User: A histidine near the end of a helix stands out in this site, which also takes in several strands and loops. The target is a nitroreductase domain-containing protein from Bacillota, possibly just one domain of it, and the binder is a 68-residue minibinder.

Target sequence: MKEELAHAAGEQMWIAEAPVVIACCADISWDLLGLPEDDFGLIVNKLRFSEEFIEYLNKYPNRKSVKTLLANPTPLIPAEHMYLVAVSHGLSACFIGFLDVEKANRILRLPENMVCLFLLPVGYPKDDTAPKEKKSAKEITFCETWKG

Starting binder: MKIYKEDDGSLVIELEDAEFRIIPDPNSDKVEGIVLKTVKGAVLVDFSEEDLEKVIEIIKEIIDEQNN

Folding the sequences together gives this model.
Amino acid sequence: MKEELAHAAGEQMWIAEAPVVIACCADISWDLLGLPEDDFGLIVNKLRFSEEFIEYLNKYPNRKSVKTLLANPTPLIPAEHMYLVAVSHGLSACFIGFLDVEKANRILRLPENMVCLFLLPVGYPKDDTAPKEKKSAKEITFCETWKG
Amino acid sequence: MKIYKEDDGSLVIELEDAEFRIIPDPNSDKVEGIVLKTVKGAVLVDFSEEDLEKVIEIIKEIIDEQNN
């Protein structure tokens, strides 16, 4: 499974070397289409993206794509909190957003109402042979999503 | 926090607004993967600090067991 997920993440094979890879998934059993006008999620999305664009999305026939796109930020806050707590326990982690979502969903055998949006590989830093106080180059190598 | 096993052999850690699914490797005693599912709809999910600490401790134990 970890090797298959690494392939789905643009051939980032270092992901498969982590002892644990957390697949950060969102529930897409909801849809903006058909929500009551006072639904908080609908109000927020109309404000952020305009009523015209939300009406366009509600007419778009591929409902899974629309729901997946709108669900994209949902697991980020909990995954960021996990990252911070993991570091406080002496672990290291890296967020992976460069991911083929449809391939990841199939690899994980997710039900139709769930999508995998991010990977979070977790493990110990390799301390056996490395200096303890220098992590810049090693950290950059593991976090290739945002090199810029 | 509720912990239970599903028919597919997965161990589920159920929280108020999320769940973790620990998926066993069918060919070994190791964990194949961990799936974090956020169970709220169009709004962002946040964890309680206490639940996060417990989940990270469980993940750490899994990592420690997989170091042979």
């Amino acid at each position: 499974m970890k090797e298959e997920l690494a392939h789905a993440a643009g051939e980032q094979m270092w992901i498969a070397e982590a002892p644990v890879v957390i697949a950060c998934c969102a529930d897409i059993s909801w849809d903006l289409l058909g929500l009551p006008e006072d639904d908080f999620g609908l109000i927020v999305n109309k404000l952020r993206f305009s009523e015209e664009f939300i009406e366009y999305l509600n007419k778009y026939p591929n409902r899974k794509s629309v729901k997946t796109l709108l669900a994209n930020p949902t697991p980020l806050i909990p995954a960021e909190h996990m990252y911070l707590v993991a570091v406080s326990h002496g672990l290291s982690a890296c967020f992976i957003g460069f991911l083929d979502v449809e391939k990841a969903n199939r690899i994980l055998r997710l039900p139709e109402n769930m999508v995998c949006l991010f990977l979070l590989p977790v493990g110990y830093p390799k301390d056996d042979t490395a200096p303890k106080e220098k992590k810049s180059a090693k950290e950059i190598t593991f976090c290739e999503t945002w090199k810029g | 926090m509720k912990i239970y096993k599903e028919d597919d052999g997965s161990l589920v850690i159920e929280l108020e607004d999320a769940e973790f699914r620990i998926i066993p490797d069918p060919n070994s005693d190791k964990v194949e993967g961990i799936v974090l599912k956020t169970v709220k709809g169009a709004v962002l999910v946040d964890f309680s600090e206490e639940d996060l600490e417990k989940v990270i401790e469980i993940i750490k134990e899994i990592i420690d067991e997989q170091n042979n």

What kind of evidence do we have?

Model: All structures and outcomes are computed, so every verdict on binding reflects a predicted interface rather than a measurement. Each trial makes one or more replacements in the parent sequence, the best binder so far, and is compared with it.

User: Would the binder bind better or worse after F47L?

Model: Neither, the prediction is similar. This shrinks an aromatic loop residue, but the binder has no reliable placement on the target with either side chain, so there are no contacts to compare. The parent sequence stays.

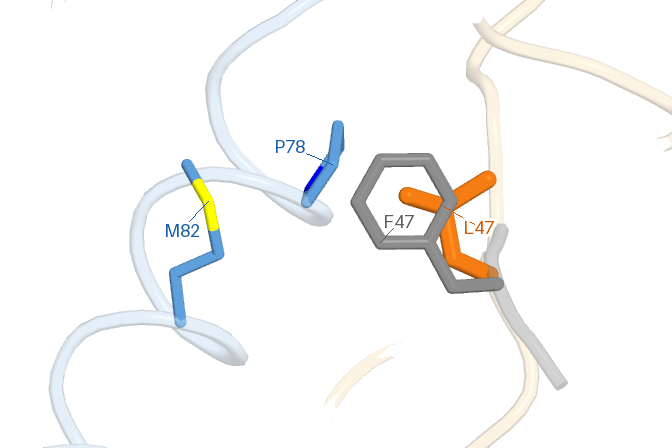
F47L near the target's Pro78 and Met82, with the old side chain gray, the new one orange and target residues blue. In every panel, a dashed line is a polar contact in that particular model; a bond that most other predictions lack is treated as absent in the text.

User: Would swapping the parent sequence for the V45L variant improve it?

Model: No, it's predicted to be a lateral change. A slightly larger hydrophobic residue in the same loop leaves the binder's placement unresolved, and it is not kept.

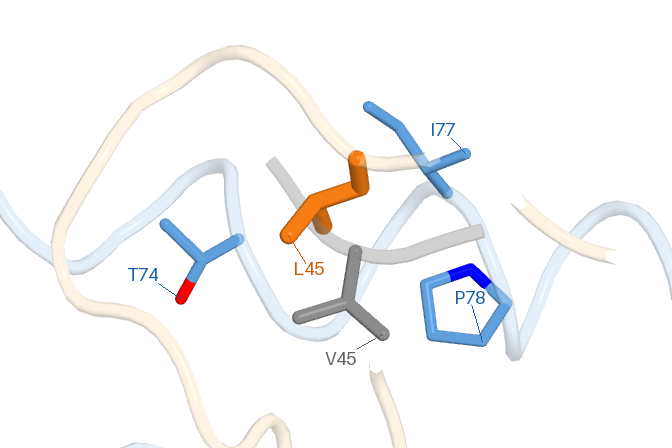
V45L near the target's Thr74, Ile77 and Pro78.

User: With E32Q, would the binder hold on more firmly?

Model: No, about as firmly as before in the model. Removing this charge from the binder's fourth strand still gives no dependable arrangement, so Glu32 stays.

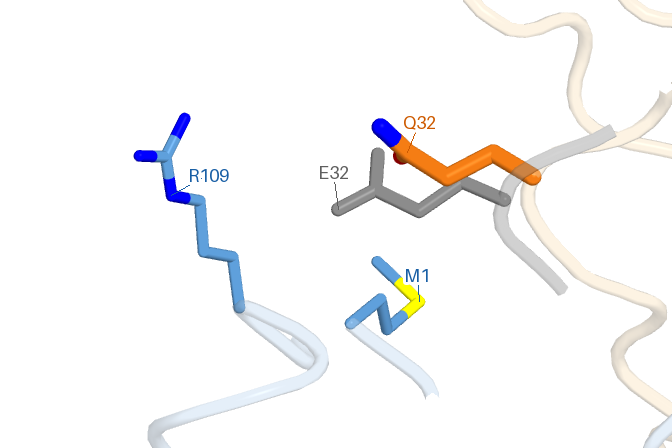
E32Q near the target's Met1 and Arg109.

User: Suppose T38I were introduced. What would happen to binding?

Model: It is predicted to improve, and the binder now settles into a definite position. Ile38, on the fourth strand, forms backbone hydrogen bonds with the target's Cys25 and Asp27, while its side chain rests against Thr74, Pro75 and Pro78. Threonine has the same backbone, so the gain probably comes from trading its hydroxyl for more hydrocarbon against this largely nonpolar patch. T38I enters the parent sequence.

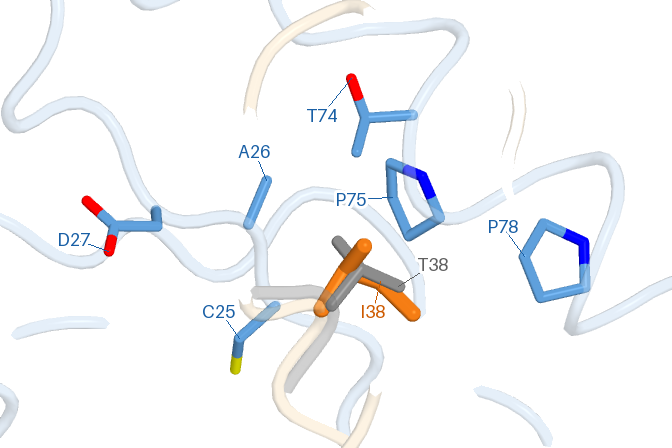
T38I with the target's Cys25, Asp27, Thr74, Pro75 and Pro78.

User: Assume K40P were introduced. Is binding predicted to drop?

Model: Yes, it is. The binder's Lys40, in a loop, only grazes the target's Thr74, whereas proline lies against Asp27. That contact alone doesn't explain the loss, though proline may bend the loop unfavorably just beyond Ile38. Lys40 stays.

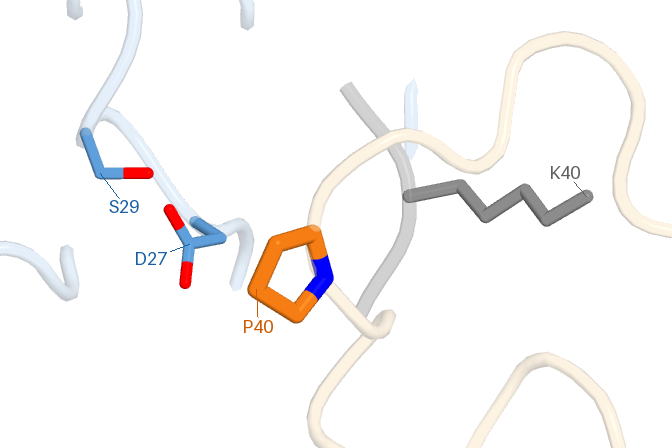
K40P near the target's Asp27 and Ser29.

User: Suppose someone swapped in I56K. Would that be an upgrade?

Model: No, a large predicted downgrade. Ile56, on the binder's helix, nestles against the target's Met82, Val85, Ala86 and His89. With lysine, the binder has no reliable placement, probably because burying a charge against this mostly hydrophobic surface is costly. Ile56 stays.

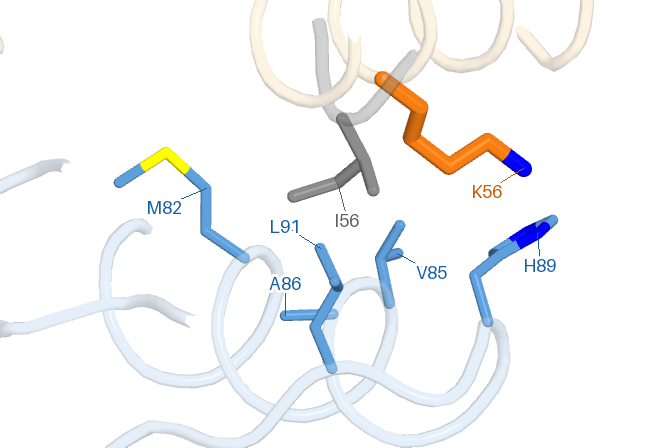
I56K with the target's Met82, Val85, Ala86 and His89.

User: Would binding be better or worse after I34L and I56M together?

Model: Worse, according to the prediction. On the binder's fourth strand, Leu34 keeps isoleucine's packing against the target's Val20 and Ile22 and its backbone bond to Ala23, but loses the one to Val21. Met56 touches the same residues as Ile56. Elsewhere, the binder's Glu57 leaves the target's His89, and its Gln66 loses a hydrogen bond to the Pro19 backbone. Shape seems to matter as well as hydrophobicity, but neither replacement can be singled out, and neither is kept.

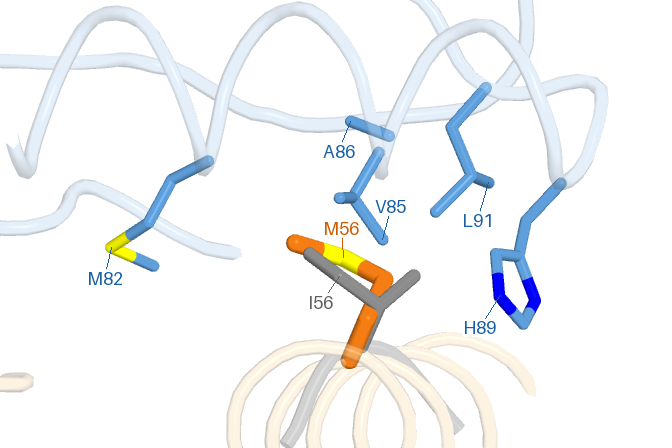
I56M with the target's Met82, Val85, Ala86 and His89.

User: Would a variant with L36I and I63E improve on the parent sequence?

Model: No, it's a major predicted setback, with no settled placement. The binder's Leu36 makes backbone bonds with the target's Ala23 and Cys25 and touches Cys24. Its Ile63, on the helix, sits among the target's Pro19, Val20, Leu91, Val122 and Tyr124. A charge in that nonpolar cluster is a plausible cause, but the reshaped side chain at 36 could contribute. Both are discarded.

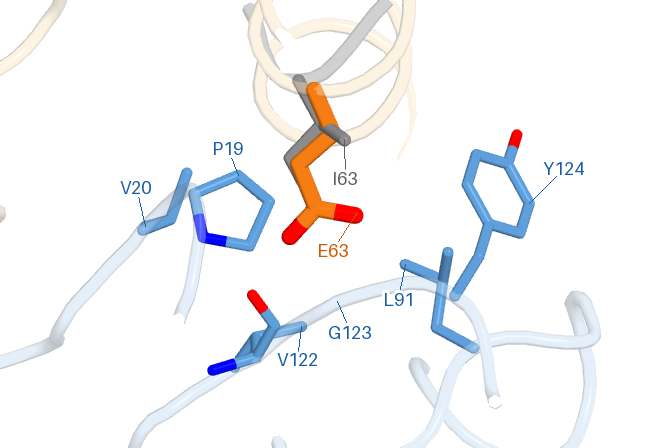
I63E with the target's Pro19, Val20, Leu91, Val122 and Tyr124.

User: With E32N, would the grip be firmer?

Model: No, the predicted grip is about the same. Glutamate and the shorter, neutral asparagine both touch the target's Met1, suggesting that the charge is dispensable here. The parent sequence is unchanged.

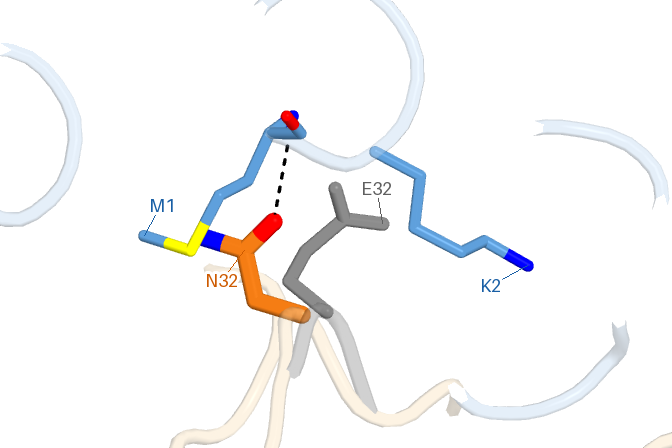
E32N near the target's Met1 and Lys2.

User: What would I34E do to binding?

Model: It is expected to weaken it greatly. The binder's Ile34 covers the target's Val20 and Ile22 while pairing its backbone with Val21 and Ala23. With glutamate, no reliable complex emerges, probably because a carboxylate is poorly suited to those hydrophobic neighbors. Ile34 stays.

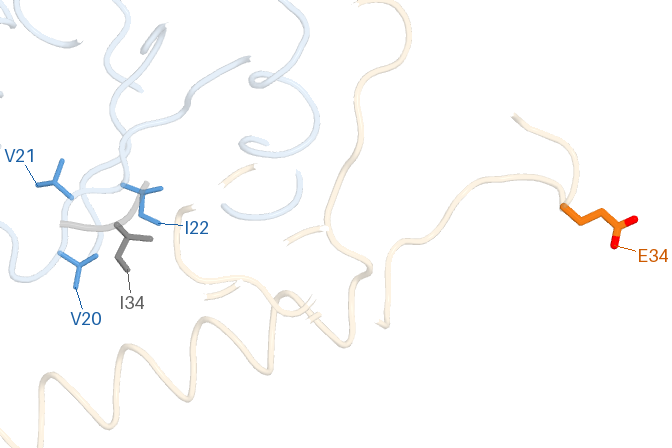
I34E, laid onto the earlier design's pose, with the target's Val20, Val21 and Ile22.

User: Is binding predicted to drop with A42L?

Model: No, it's predicted to stay level. The binder's Ala42, in a loop, touches the target's Trp30, and leucine also reaches Leu35, Gly41 and Leu70. The wider contact brings no clear benefit, for reasons the structure doesn't reveal, so it is not kept.

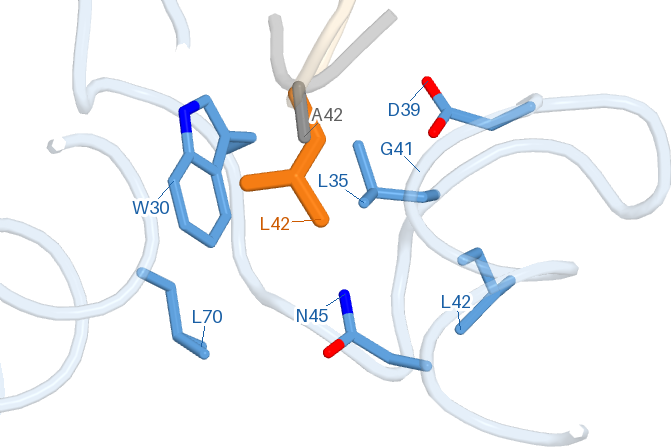
A42L with the target's Trp30, Leu35, Gly41 and Leu70.

User: Would I56N be an upgrade?

Model: No, a steep downgrade in the prediction. The packing of Ile56 against the target's Met82, Val85, Ala86 and His89 gives way to an uncertain placement. Asparagine is neutral, so together with lysine it suggests that this patch dislikes polar groups generally. Ile56 again stays.

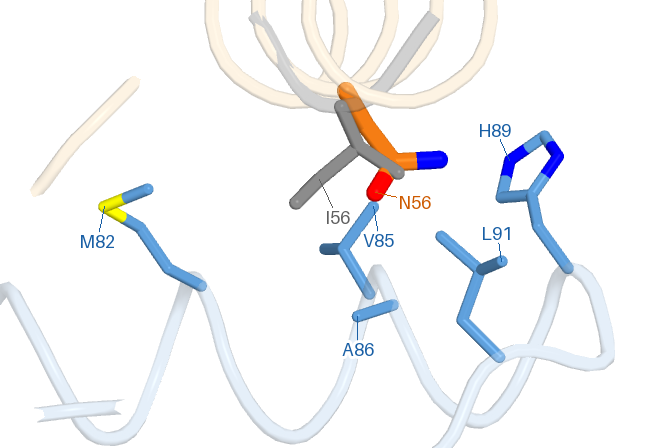
I56N with the target's Met82, Val85, Ala86 and His89.

User: Would the binder do better or worse after D64W?

Model: Worse, the model indicates. Asp64, late in the binder's helix, touches and hydrogen-bonds to the target's Tyr124, while tryptophan finds no lasting contact. The binder's Lys60 shifts its bond from the backbone of the target's His89 to the side chain, Ile34 loses its bond to the target's Val21, and Ile63 leaves Val122. The small polar residue seems to help seat the helix, and it stays.

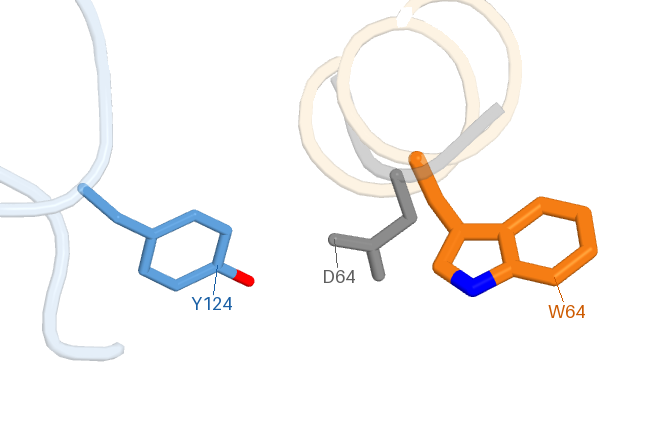
D64W beside the target's Tyr124.

User: Would switching to the I34T variant be an improvement?

Model: No, a predicted setback, and the placement becomes uncertain. Threonine keeps isoleucine's branching but offers less hydrocarbon and a hydroxyl to the target's Val20 and Ile22. As with glutamate, polarity appears unwelcome, although the loss is smaller. Ile34 remains.

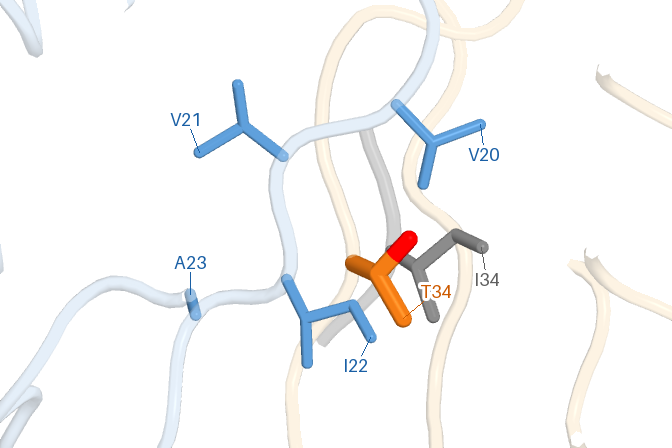
I34T with the target's Val20, Val21, Ile22 and Ala23.

User: With G33M and A42V together, would the binder hold on more firmly?

Model: Yes, more firmly in the prediction. Gly33, on the binder's fourth strand, only brushes the target's Val21, whereas methionine reaches Met1, Leu5, Val21, Ile22 and Ala23. Val42 keeps the contact with the target's Trp30 and adds Gly41. The binder's Asp46 also gains the target's Ile77, while its Val35 leaves Cys25. Filling the hydrophobic space beside glycine is an appealing explanation, but neither replacement is tested alone. Both join the parent sequence.

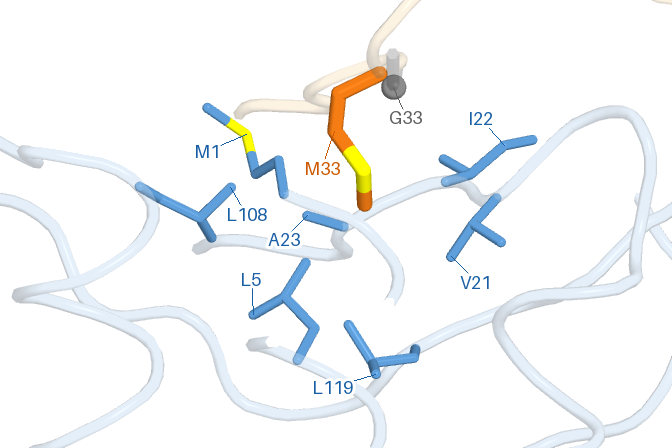
G33M with the target's Met1, Leu5, Val21, Ile22 and Ala23.

User: Suppose E53R were introduced. What would happen?

Model: Binding is expected to weaken. Glu53, on the binder's helix, hydrogen-bonds to the target's His89, while arginine lies against Val85 instead. The binder's Ile59 gains the target's Val20, but its Asp46 loses Ile77 and both its packing and hydrogen bond with His81. An acceptor seems to suit His89 better than a long positive side chain, so Glu53 stays.

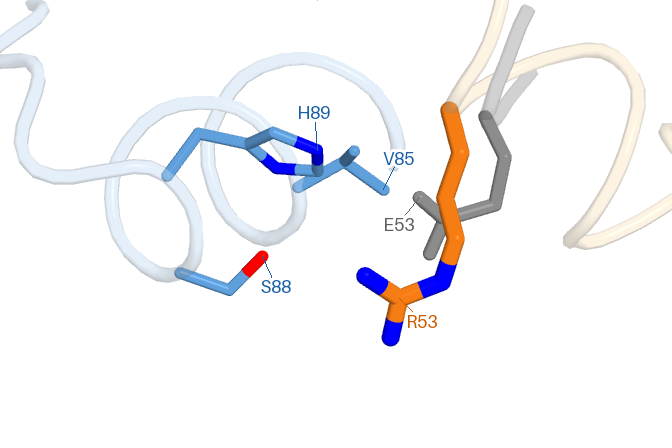
E53R with the target's Val85, Ser88 and His89.

User: Assume V43P were introduced. Is binding predicted to drop?

Model: No, it's predicted to rise. The binder's Val43 rests on the target's Phe40, which proline only skims, so direct contact doesn't account for the gain. Proline may hold this part of the loop in a useful shape. V43P is carried forward.

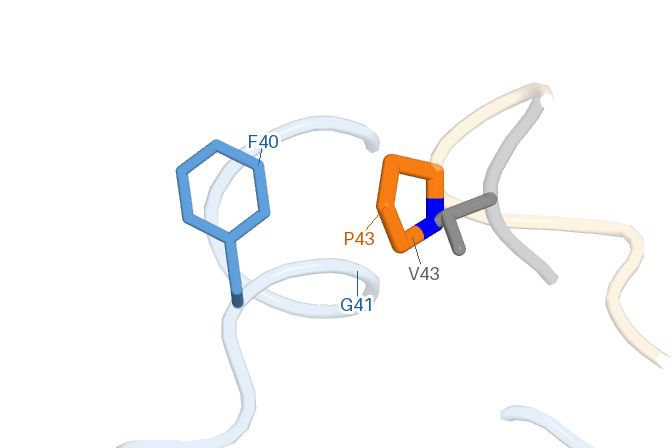
V43P near the target's Phe40 and Gly41.

User: Would F47L be an upgrade in the present parent sequence?

Model: Yes, a predicted upgrade. The binder's Phe47 touches the target's Pro78 and Met82. Leucine keeps Pro78, gives up Met82 and hydrogen-bonds through its backbone to His81, while the binder's Ile59 gains the target's Val20. The smaller residue may let the loop settle more comfortably. It made no clear difference when the binder lacked a definite position, so its value appears to depend on context. F47L is kept.

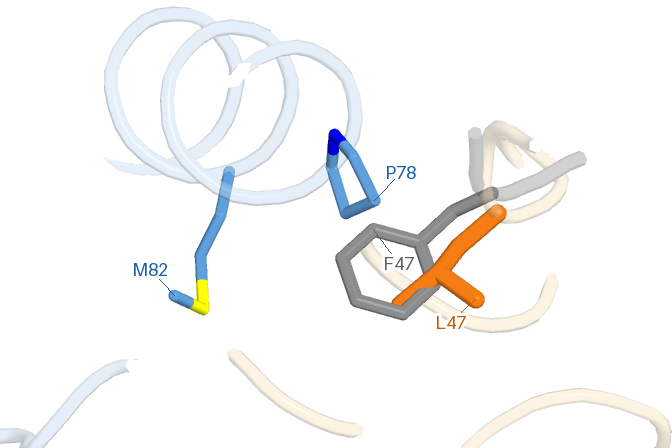
F47L with the target's Pro78 and Met82.

User: Would binding be better or worse after E32W and L36V?

Model: Far worse, the model says, with no dependable placement. The binder's Glu32 touches the target's Met1 and hydrogen-bonds to its backbone, while Leu36 pairs with the target's Ala23 and Cys25. Added bulk at 32 or a shorter side chain at 36 could disturb the strand pairing, but their effects can't be separated. Neither is kept.

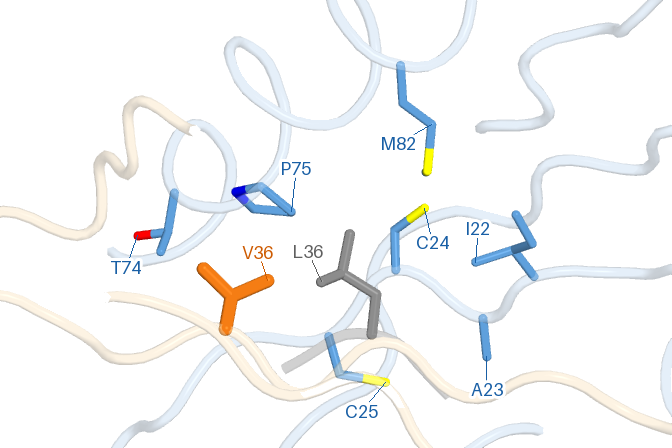
L36V, laid onto the earlier design's pose, with the target's Ala23, Cys24 and Cys25.

User: Which design comes out best overall?

Model: The one carrying G33M, T38I, A42V, V43P and F47L. It has a confidently modelled interface and is predicted to bind far better than the start.

Final binder: MKIYKEDDGSLVIELEDAEFRIIPDPNSDKVEMIVLKIVKGVPLVDLSEEDLEKVIEIIKEIIDEQNN

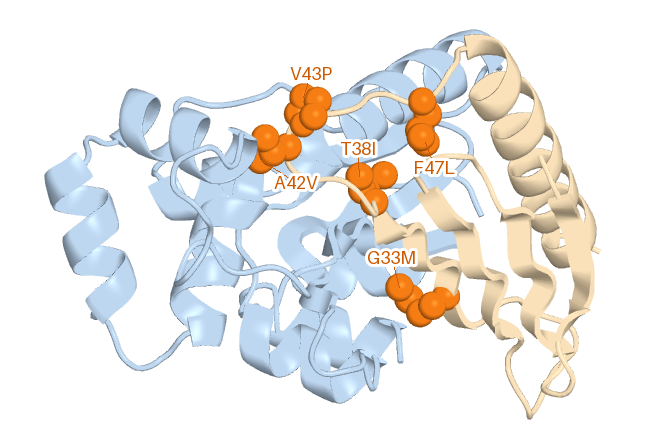
The whole final complex, with the target pale blue, the binder pale orange and side chains that differ from the start as orange spheres.

User: What does this target want from a binder?

Model: The predictions favor a strand that pairs with the target's backbone from Val21 to Asp27, through the binder's Ile34, Leu36 and Ile38. Hydrophobic side chains support it, with isoleucine at 34 over the target's Val20 and Ile22, and at 38 against Pro75 and Pro78. Methionine at 33 reaches toward the target's Leu5, though it shares its credit with Val42.

On the binder's helix, they favor Ile56 against the target's Val85 and Ala86, and probably Ile63 against Val20 and Val122. Polar partners border this core, with the binder's Glu53 bonding to the target's His89 and Asp64 to Tyr124. In the connecting loop, they favor proline at 43 and leucine at 47, with Asp46 and the Leu47 backbone engaging the target's His81.

They argue against polar or charged residues at binder positions 34 and 56, proline at 40, arginine at 53 and tryptophan at 64. Replacements at 36 and 63 also call for caution, although they fare badly only in combinations that leave the cause uncertain.